# Side-chain swaps in a nanobody against PilT

The target is the twitching motility protein PilT from Actinomycetes, possibly a single domain of it: MSTIVYDAGALVAAEDGEERMWAIHKRVLARGVAPVVPATVLAEVWRGGRRQHRLGQFVQSCEVEGFSAESARAAGVLLSVAPHGVVDASVVECALRRACPCVTGNRSHLVDLAGTHRINIIDI

The starting binder is a 125-residue nanobody: QVQLVESGGGSVQAGGSLRLSCAASGYIPPDYLLGWFRQAPGKEREGVAALDPLLQYTYYADSVKGRFTVSLDNAKNTVYLQMNSLKPEDTALYYCAAGSPGPNGRLTLENVKYWGQGTQVTVSA

Predicted complex (target, then binder):
Amino acid sequence: MSTIVYDAGALVAAEDGEERMWAIHKRVLARGVAPVVPATVLAEVWRGGRRQHRLGQFVQSCEVEGFSAESARAAGVLLSVAPHGVVDASVVECALRRACPCVTGNRSHLVDLAGTHRINIIDI
Amino acid sequence: QVQLVESGGGSVQAGGSLRLSCAASGYIPPDYLLGWFRQAPGKEREGVAALDPLLQYTYYADSVKGRFTVSLDNAKNTVYLQMNSLKPEDTALYYCAAGSPGPNGRLTLENVKYWGQGTQVTVSA
């Protein structure tokens, strides 16, 4: 089973304790796979306050992937196709490179950035 | 507690279409797969199609791929099997099934916990 990439919406859903997101997470972990959180996604949602304890626990079971120069260049190419943000582009780049699904609440943005590439999306 | 009730079976000529429905009642764990099996006379029960409501993927037996579509209406708690381009070899008793995913993320005979009663599909040449 390939891994799954989480976007910012997934982390927000986890922080809010949303049942569907935690059920997805438990299923992925039960299959022996660490979900991937791009570091750009973490930066978008993490503020370090005491109210983020649940998000902190959630992320501990994920692989946080750094944003390499190679990935930055690839994300930039995706941005030439659609007027969205760097964080969304980095999520699409990560999912395409890993050939794995993405969990998102914002399907349209990711589909736009993928252009003609196939991207598998799990909606939340 | 959980009951699965199939409907929509019948007789159709080759090339025709049918839509099977499976109404679920009671509590089905959210991590269960939902799907369809079939059994022709003298053959073992085999998987036809299944979906994972949690991870939003579907899969099909090779023999039905491209012809059959499985779907779920959450509001009605009902699983459908749309069967197009039917062939005589699709003749079988079709069962709705629910259970935990097996080792490869699929619904197998060993992992099904709840079965429906079955609905007959007959495809004549």
């Amino acid at each position: 089973m390939s891994t799954i990439v989480y976007d910012a919406g997934a982390l927000v859903a986890a922080e809010d304790g949303e049942e569907r997101m935690w059920a997805i997470h438990k299923r992925v972990l039960a299959r022996g796979v660490a979900p991937v959180v791009p570091a750009t996604v973490l930066a978008e949602v993490w503020r370090g306050g005491r109210r983020q304890h649940r998000l902190g626990q959630f992320v501990q079971s994920c692989e946080v992937e750094g944003f390499s120069a190679e990935s930055a260049r690839a994300a930039g190419v995706l941005l030439s196709v659609a007027p969205h943000g760097v964080v969304d582009a980095s999520v699409v780049e990560c999912a395409l490179r890993r050939a794995c699904p993405c969990v998102t609440g914002n399907r349209s943005h990711l589909v736009d950035l993928a252009g003609t590439h196939r991207i598998n999306i799990i909606d939340i | 507690q959980v009951q699965l009730v199939e409907s929509g079976g019948g007789s159709v000529q080759a090339g025709g279409s049918l839509r099977l429905s499976c109404a679920a009642s009671g509590y089905i764990p959210p991590d269960y797969l939902l799907g369809w099996f079939r059994q022709a006379p003298g053959k073992e029960r085999e998987g036809v199609a299944a979906l994972d409501p949690l991870l939003q993927y579907t899969y099909y037996a090779d023999s039905v791929k491209g012809r059959f579509t499985v779907s779920l209406d959450n509001a009605k708690n009902t699983v459908y099997l749309q069967m197009n381009s039917l062939k005589p070899e699709d003749t079988a008793l079709y069962y709705c099934a629910a259970g935990s995913p097996g080792p490869n993320g699929r619904l197998t005979l060993e992992n099904v916990k709840y079965w429906g009663q079955g609905t007959q599909v007959t495809v004549s040449a």

Every structure and binding outcome here is computed, and none is measured. Numbering runs sequentially along each chain and follows no antibody scheme.

The target site combines a helical surface, spanning Arg20 to Arg31, with strand residues Ile4 and Asn120 to Ile122 and loop residues Met1 and Pro101. At the start, the binder's CDR2 supplies most contacts, through Asp52, Leu54, Leu55 and Gln56. Its Asp31 in CDR1 and its own Pro101 in CDR3 both meet target Arg27. Each mutant is compared with the parent sequence, meaning the best design so far.

## Leu55Val

When Leu55Val is introduced into the parent sequence, predicted binding improves. In CDR2, leucine lies against target Arg27 and Ile122. Valine keeps Arg27 and trades Ile122 for target Ile4, Ile24 and Val28, suggesting that the shorter, branched side chain fits this hydrophobic patch more snugly. Binder Gln56 also gains a hydrogen bond to the backbone of target Ile121. The swap is kept.

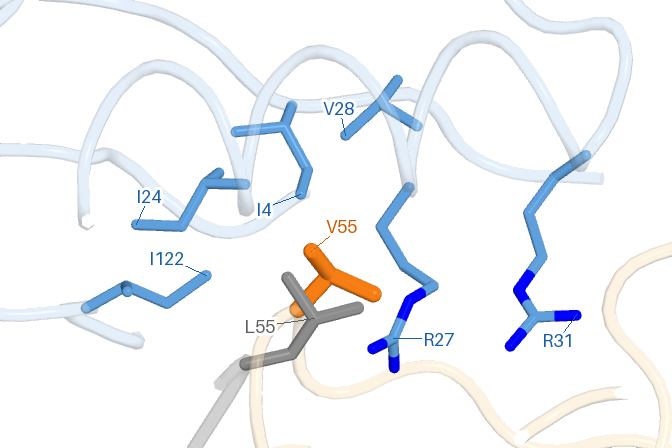
Leu55Val, with the old side chain in gray, the new one in orange, and target Ile4, Ile24, Arg27, Val28, Arg31 and Ile122 in blue. Each close-up shows one of several predicted models, with close polar atoms joined by dashes; a bond that most other predictions lack is treated as absent in the text.

## Tyr57Asp

One would expect the Tyr57Asp mutant to bind far more weakly than the parent sequence. This CDR2 tyrosine rests against target Met1 and Arg31, and with aspartate no reliable complex emerges. A negative charge near arginine apparently cannot replace the ring's broad packing surface. Tyr57 stays.

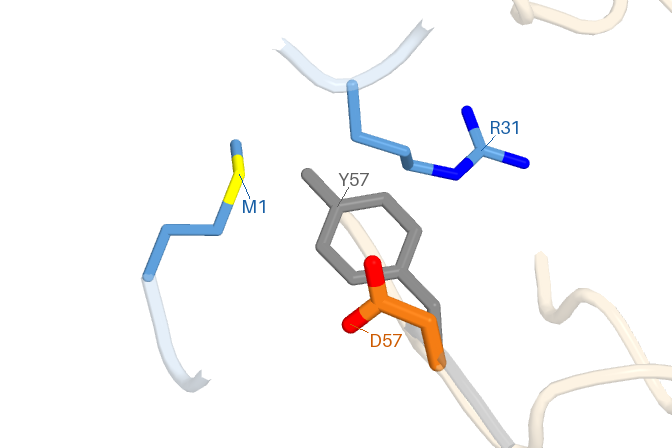
Tyr57Asp laid onto the parent's pose, beside target Met1 and Arg31.

## Gln56Asn and Arg106Tyr

Bottom line on Gln56Asn with Arg106Tyr: much better predicted binding. In CDR2, glutamine hydrogen-bonds to the backbone of target Ile121, whereas the shorter asparagine bonds to target Asn120. Both touch target Ile122. Binder Val55 meanwhile gains target Met1 and loses Ile24. Neither residue at CDR3 position 106 makes a lasting contact, although removing a positive charge might help at an arginine-rich site. The credit cannot be divided, and both swaps carry forward.

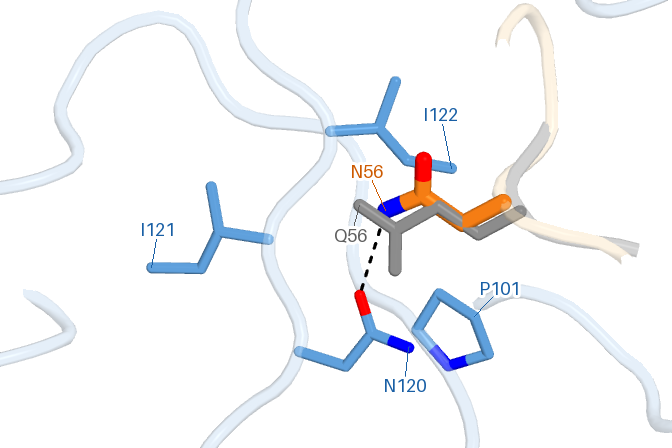
Gln56Asn with target Pro101, Asn120, Ile121 and Ile122.

## Tyr57Asn and Gly105Ser

When Tyr57Asn and Gly105Ser enter the parent sequence, modelled binding is greatly weakened. In the parent, Tyr57 contacts target Met1 and Arg31, and the backbone of CDR3 Gly105 hydrogen-bonds to that arginine. The mutant cannot be placed with confidence. Losing the ring could be enough, as Tyr57Asp suggests, but serine may also disturb the loop. Neither swap is kept.

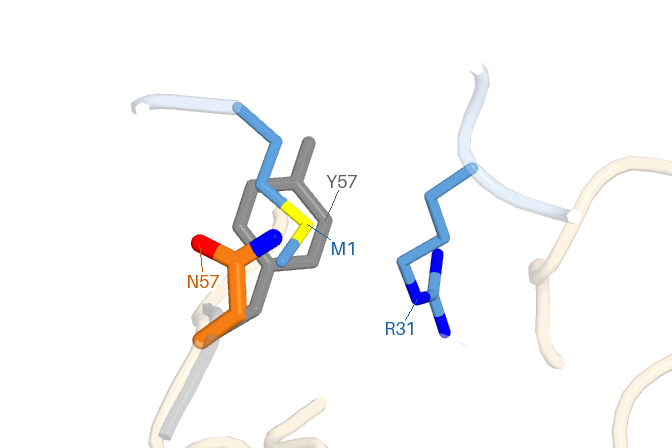
Tyr57Asn overlaid on the parent's pose, with target Met1 and Arg31.

## Asn56Met

The Asn56Met mutant is expected to bind more weakly than the parent sequence. Methionine reaches across target Pro101, Asn120 and Ile122, and binder Val55 picks up target Val28, but the hydrogen bond to Asn120 disappears. Extra nonpolar contact seems a poor exchange for that polar pairing, and Asn56 remains.

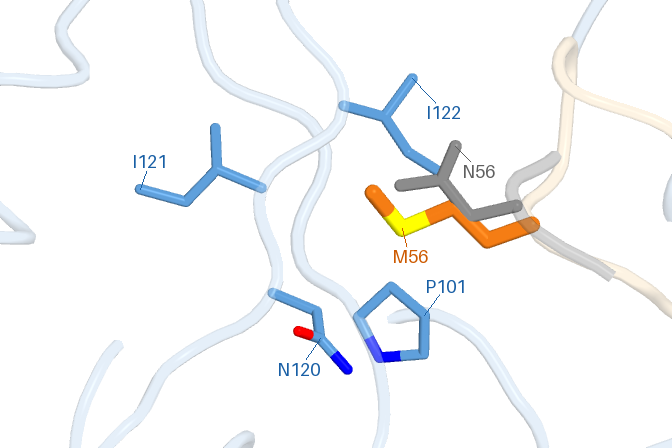
Asn56Met beside target Pro101, Asn120, Ile121 and Ile122.

## Asn56Gly

The call on Asn56Gly is much poorer predicted binding. Glycine has no side chain to bond with target Asn120 or lean on Ile122, and the model finds no convincing docking. The loss is larger than with methionine, perhaps because the packing goes too and the loop becomes more flexible. The swap is dropped.

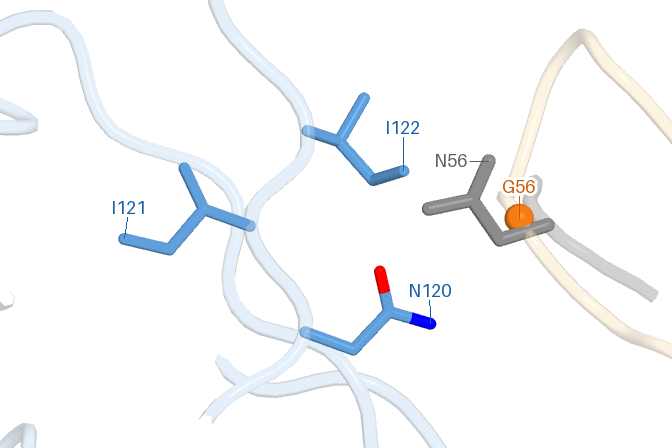
Asn56Gly with target Asn120, Ile121 and Ile122.

## Leu54Pro and Val55Leu

With Leu54Pro and Val55Leu in the parent sequence, computed binding falls sharply. Beforehand, Leu54 covers target Ala23, Ile24 and Arg27, while Val55 meets target Met1, Ile4 and Arg27. Afterwards the binder's placement is uncertain. Proline may distort CDR2, and position 55 reverts to a residue that fared worse earlier, so either could contribute. Both are discarded.

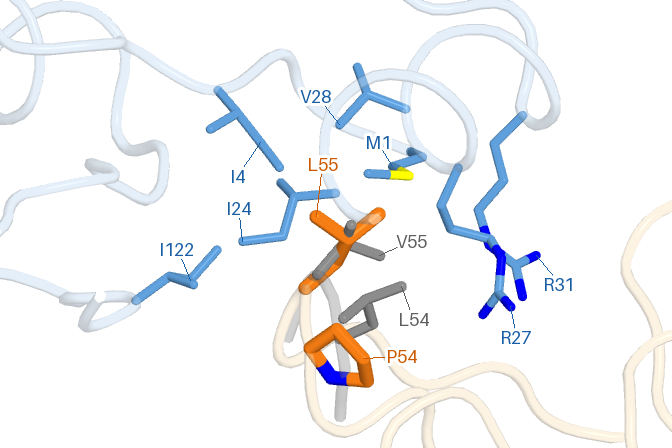
Leu54Pro and Val55Leu laid onto the parent's pose, among target Met1, Ile4, Ile24, Arg27, Val28, Arg31 and Ile122.

## Asp52Ala and Tyr57Ser

One would expect the mutant carrying Asp52Ala and Tyr57Ser to bind much less tightly than the parent sequence. Asp52 forms salt bridges with target Arg27 and Arg31, and Tyr57 lies against target Met1 and Arg31. Removing both the charge and the ring probably explains why no dependable complex is found, though their shares are unknown. The parent is unchanged.

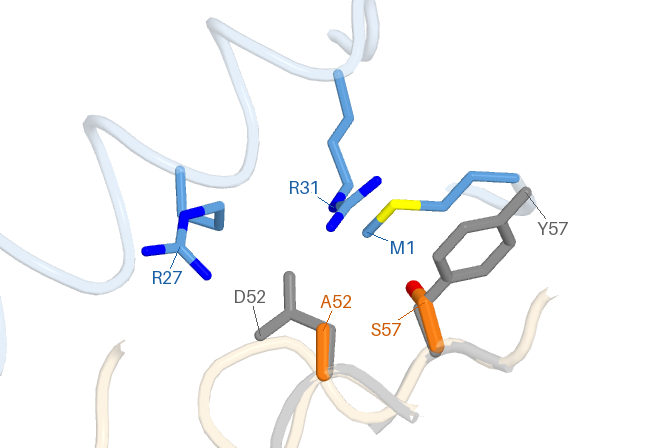
Asp52Ala and Tyr57Ser superimposed on the parent's pose, with target Met1, Arg27 and Arg31.

## Gly105Leu

Bottom line on Gly105Leu: far poorer modelled binding. The glycine backbone hydrogen-bonds to target Arg31, while the leucine mutant has no well-defined bound position. A bulky side chain may crowd this close approach or forbid a backbone shape that glycine allows. Gly105 is retained.

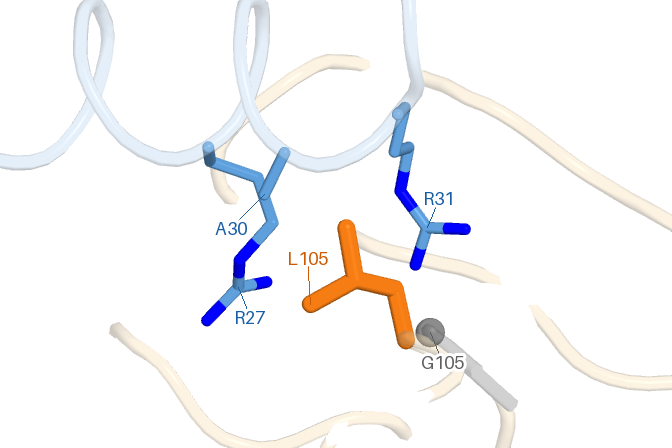
Gly105Leu laid onto the parent's pose, near target Arg27, Ala30 and Arg31.

## Asp31Leu

When Asp31Leu is introduced into the parent sequence, predicted binding is much weaker. The backbone hydrogen bond from this CDR1 position to target Arg27 survives, but the binder shifts. Its Leu54 leaves target Ala23 and gains Ile4, Val28 and Ile122, its Val55 loses target Met1, and its Asp52 no longer packs against Arg27. Aspartate's charge may help orient the binder on this basic surface. Asp31 stays.

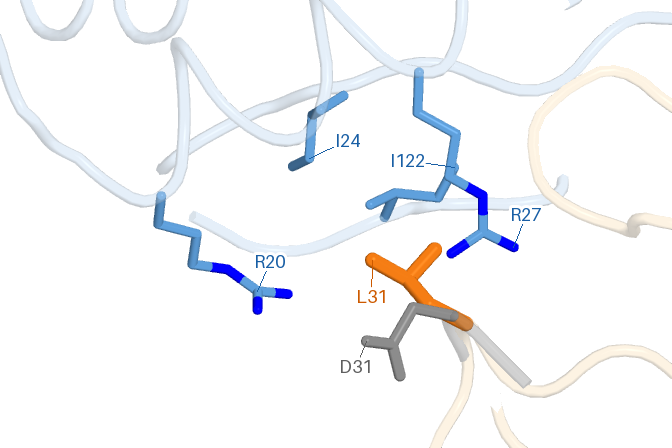
Asp31Leu with the parent laid onto the mutant's pose, showing target Arg20, Ile24, Arg27 and Ile122.

## Leu54Val

Compared with the parent sequence, the Leu54Val mutant is expected to bind far more weakly. Leucine spans target Ala23, Ile24 and Arg27, and valine yields no trustworthy arrangement. Although also hydrophobic, it is probably too short to cover this part of the helix. The swap that helps at position 55 is rejected at 54.

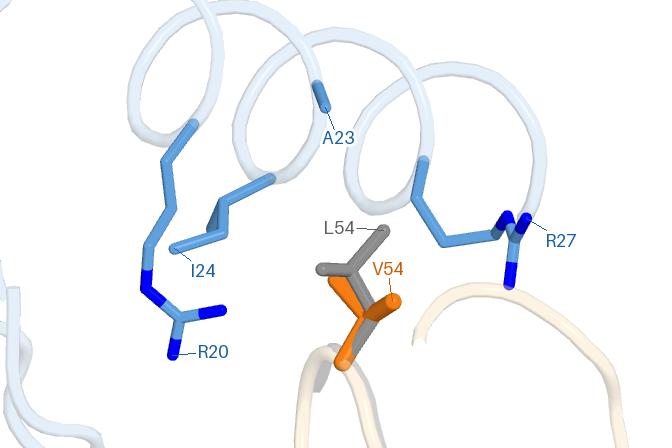
Leu54Val overlaid on the parent's pose, facing target Arg20, Ala23, Ile24 and Arg27.

## Leu33Ile

The call on Leu33Ile is improved predicted binding. Both side chains at this CDR1 position only graze target Arg27 and Arg31, so direct contacts do not explain the gain. Elsewhere, binder Val55 regains target Ile24 and binder Tyr106 settles against target Arg31, while Asp52 loses its packing against Arg27 but keeps the salt bridge. Isoleucine may act by adjusting the neighboring loops. The swap carries forward.

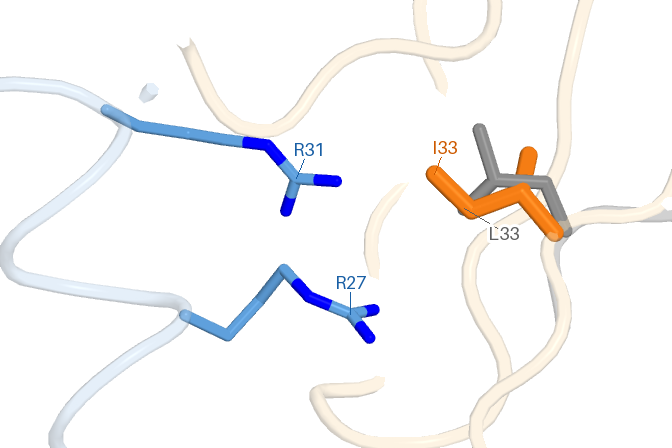
Leu33Ile near target Arg27 and Arg31.

## Asp52Glu and Tyr59Leu

When Asp52Glu and Tyr59Leu are made in CDR2 of the parent sequence, computed binding drops steeply. Asp52 pairs with target Arg27 and Arg31, whereas Tyr59 only brushes the latter. The mutant has no clear binding mode. Glutamate keeps the charge but may overshoot the arginines, although an effect of losing the tyrosine cannot be excluded. Neither swap is adopted.

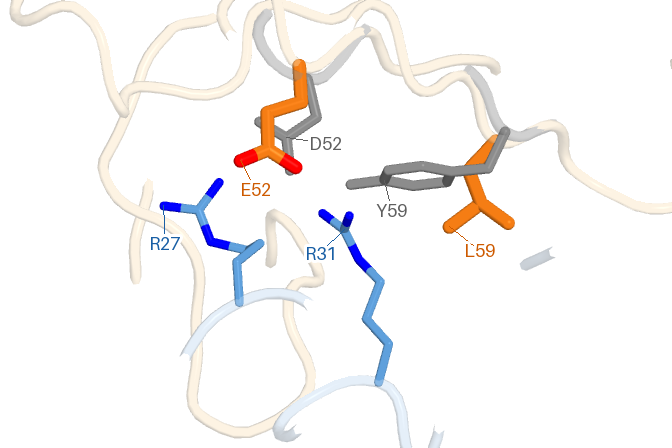
Asp52Glu and Tyr59Leu laid onto the parent's pose, with target Arg27 and Arg31.

## Tyr106Phe

One would expect the Tyr106Phe mutant to bind more weakly than the parent sequence. Both rings rest on target Arg31, so the contacts leave the difference unexplained. The hydroxyl may suit the polar surroundings of this CDR3 position. Tyr106 remains.

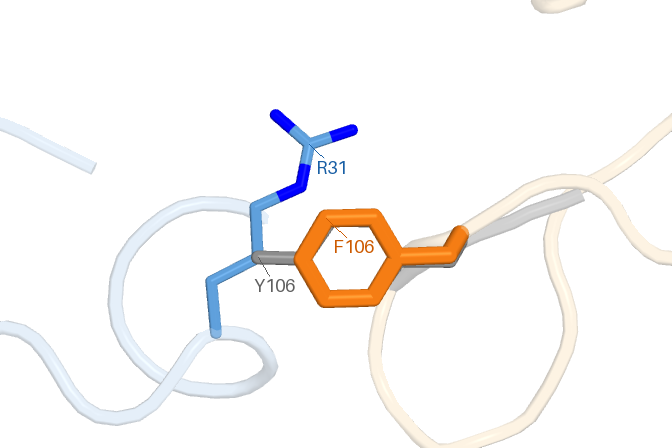
Tyr106Phe beside target Arg31.

## Leu54Trp

Bottom line on Leu54Trp: much poorer predicted binding. Leucine fits against target Ala23, Ile24 and Arg27, but the tryptophan mutant cannot be docked reliably. Its ring system is probably too large, and together with Leu54Val this suggests that size and shape matter as well as hydrophobicity. Leu54 is retained.

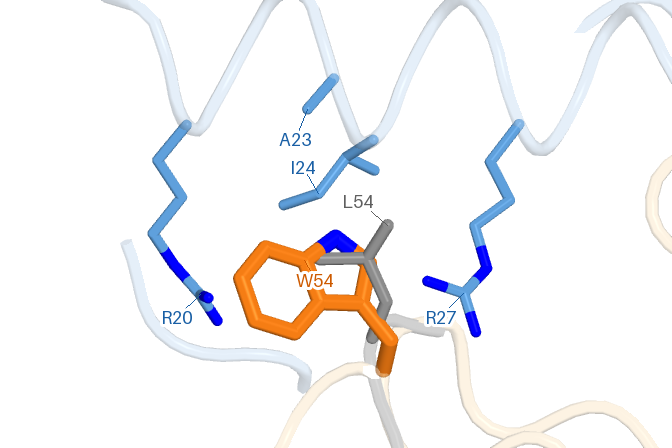
Leu54Trp with target Arg20, Ala23, Ile24 and Arg27.

## Leu33Ile, Leu55Val, Gln56Asn and Arg106Tyr together

The best design overall carries these four swaps: QVQLVESGGGSVQAGGSLRLSCAASGYIPPDYILGWFRQAPGKEREGVAALDPLVNYTYYADSVKGRFTVSLDNAKNTVYLQMNSLKPEDTALYYCAAGSPGPNGYLTLENVKYWGQGTQVTVSA

It is predicted to bind far better than the starting nanobody, and its interface is modelled with confidence.

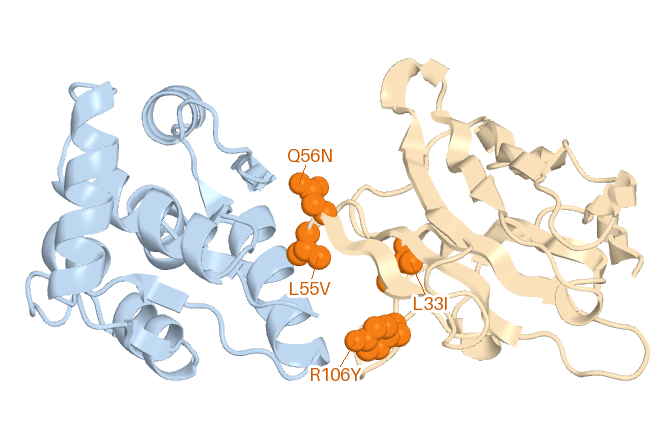
The whole final complex, with the target in pale blue, the binder in pale orange and the side chains that differ from the start as orange spheres.

## What this target wants from a binder

The predictions favor a binder that surrounds target Arg27 and Arg31. Binder Asp52 offers a short acidic side chain to both, and the backbones of Asp31 and Gly105 hydrogen-bond to Arg27 and Arg31 respectively. Binder Pro101 lies against Arg27, while Tyr57 and Tyr106 provide aromatic surfaces for Arg31.

They also favor closely fitted side chains in CDR2: leucine at 54 against the helix, valine at 55 by target Met1, Ile4 and Ile24, and asparagine at 56 to bond with target Asn120 and the Ile121 backbone. Isoleucine is preferred at binder position 33, probably for indirect reasons.

Single swaps argue against valine or tryptophan at 54, methionine or glycine at 56, aspartate at 57, leucine at 31 or 105, and phenylalanine at 106. Replacing Asp52 also looks unfavorable in the predictions, though that evidence comes only from paired swaps.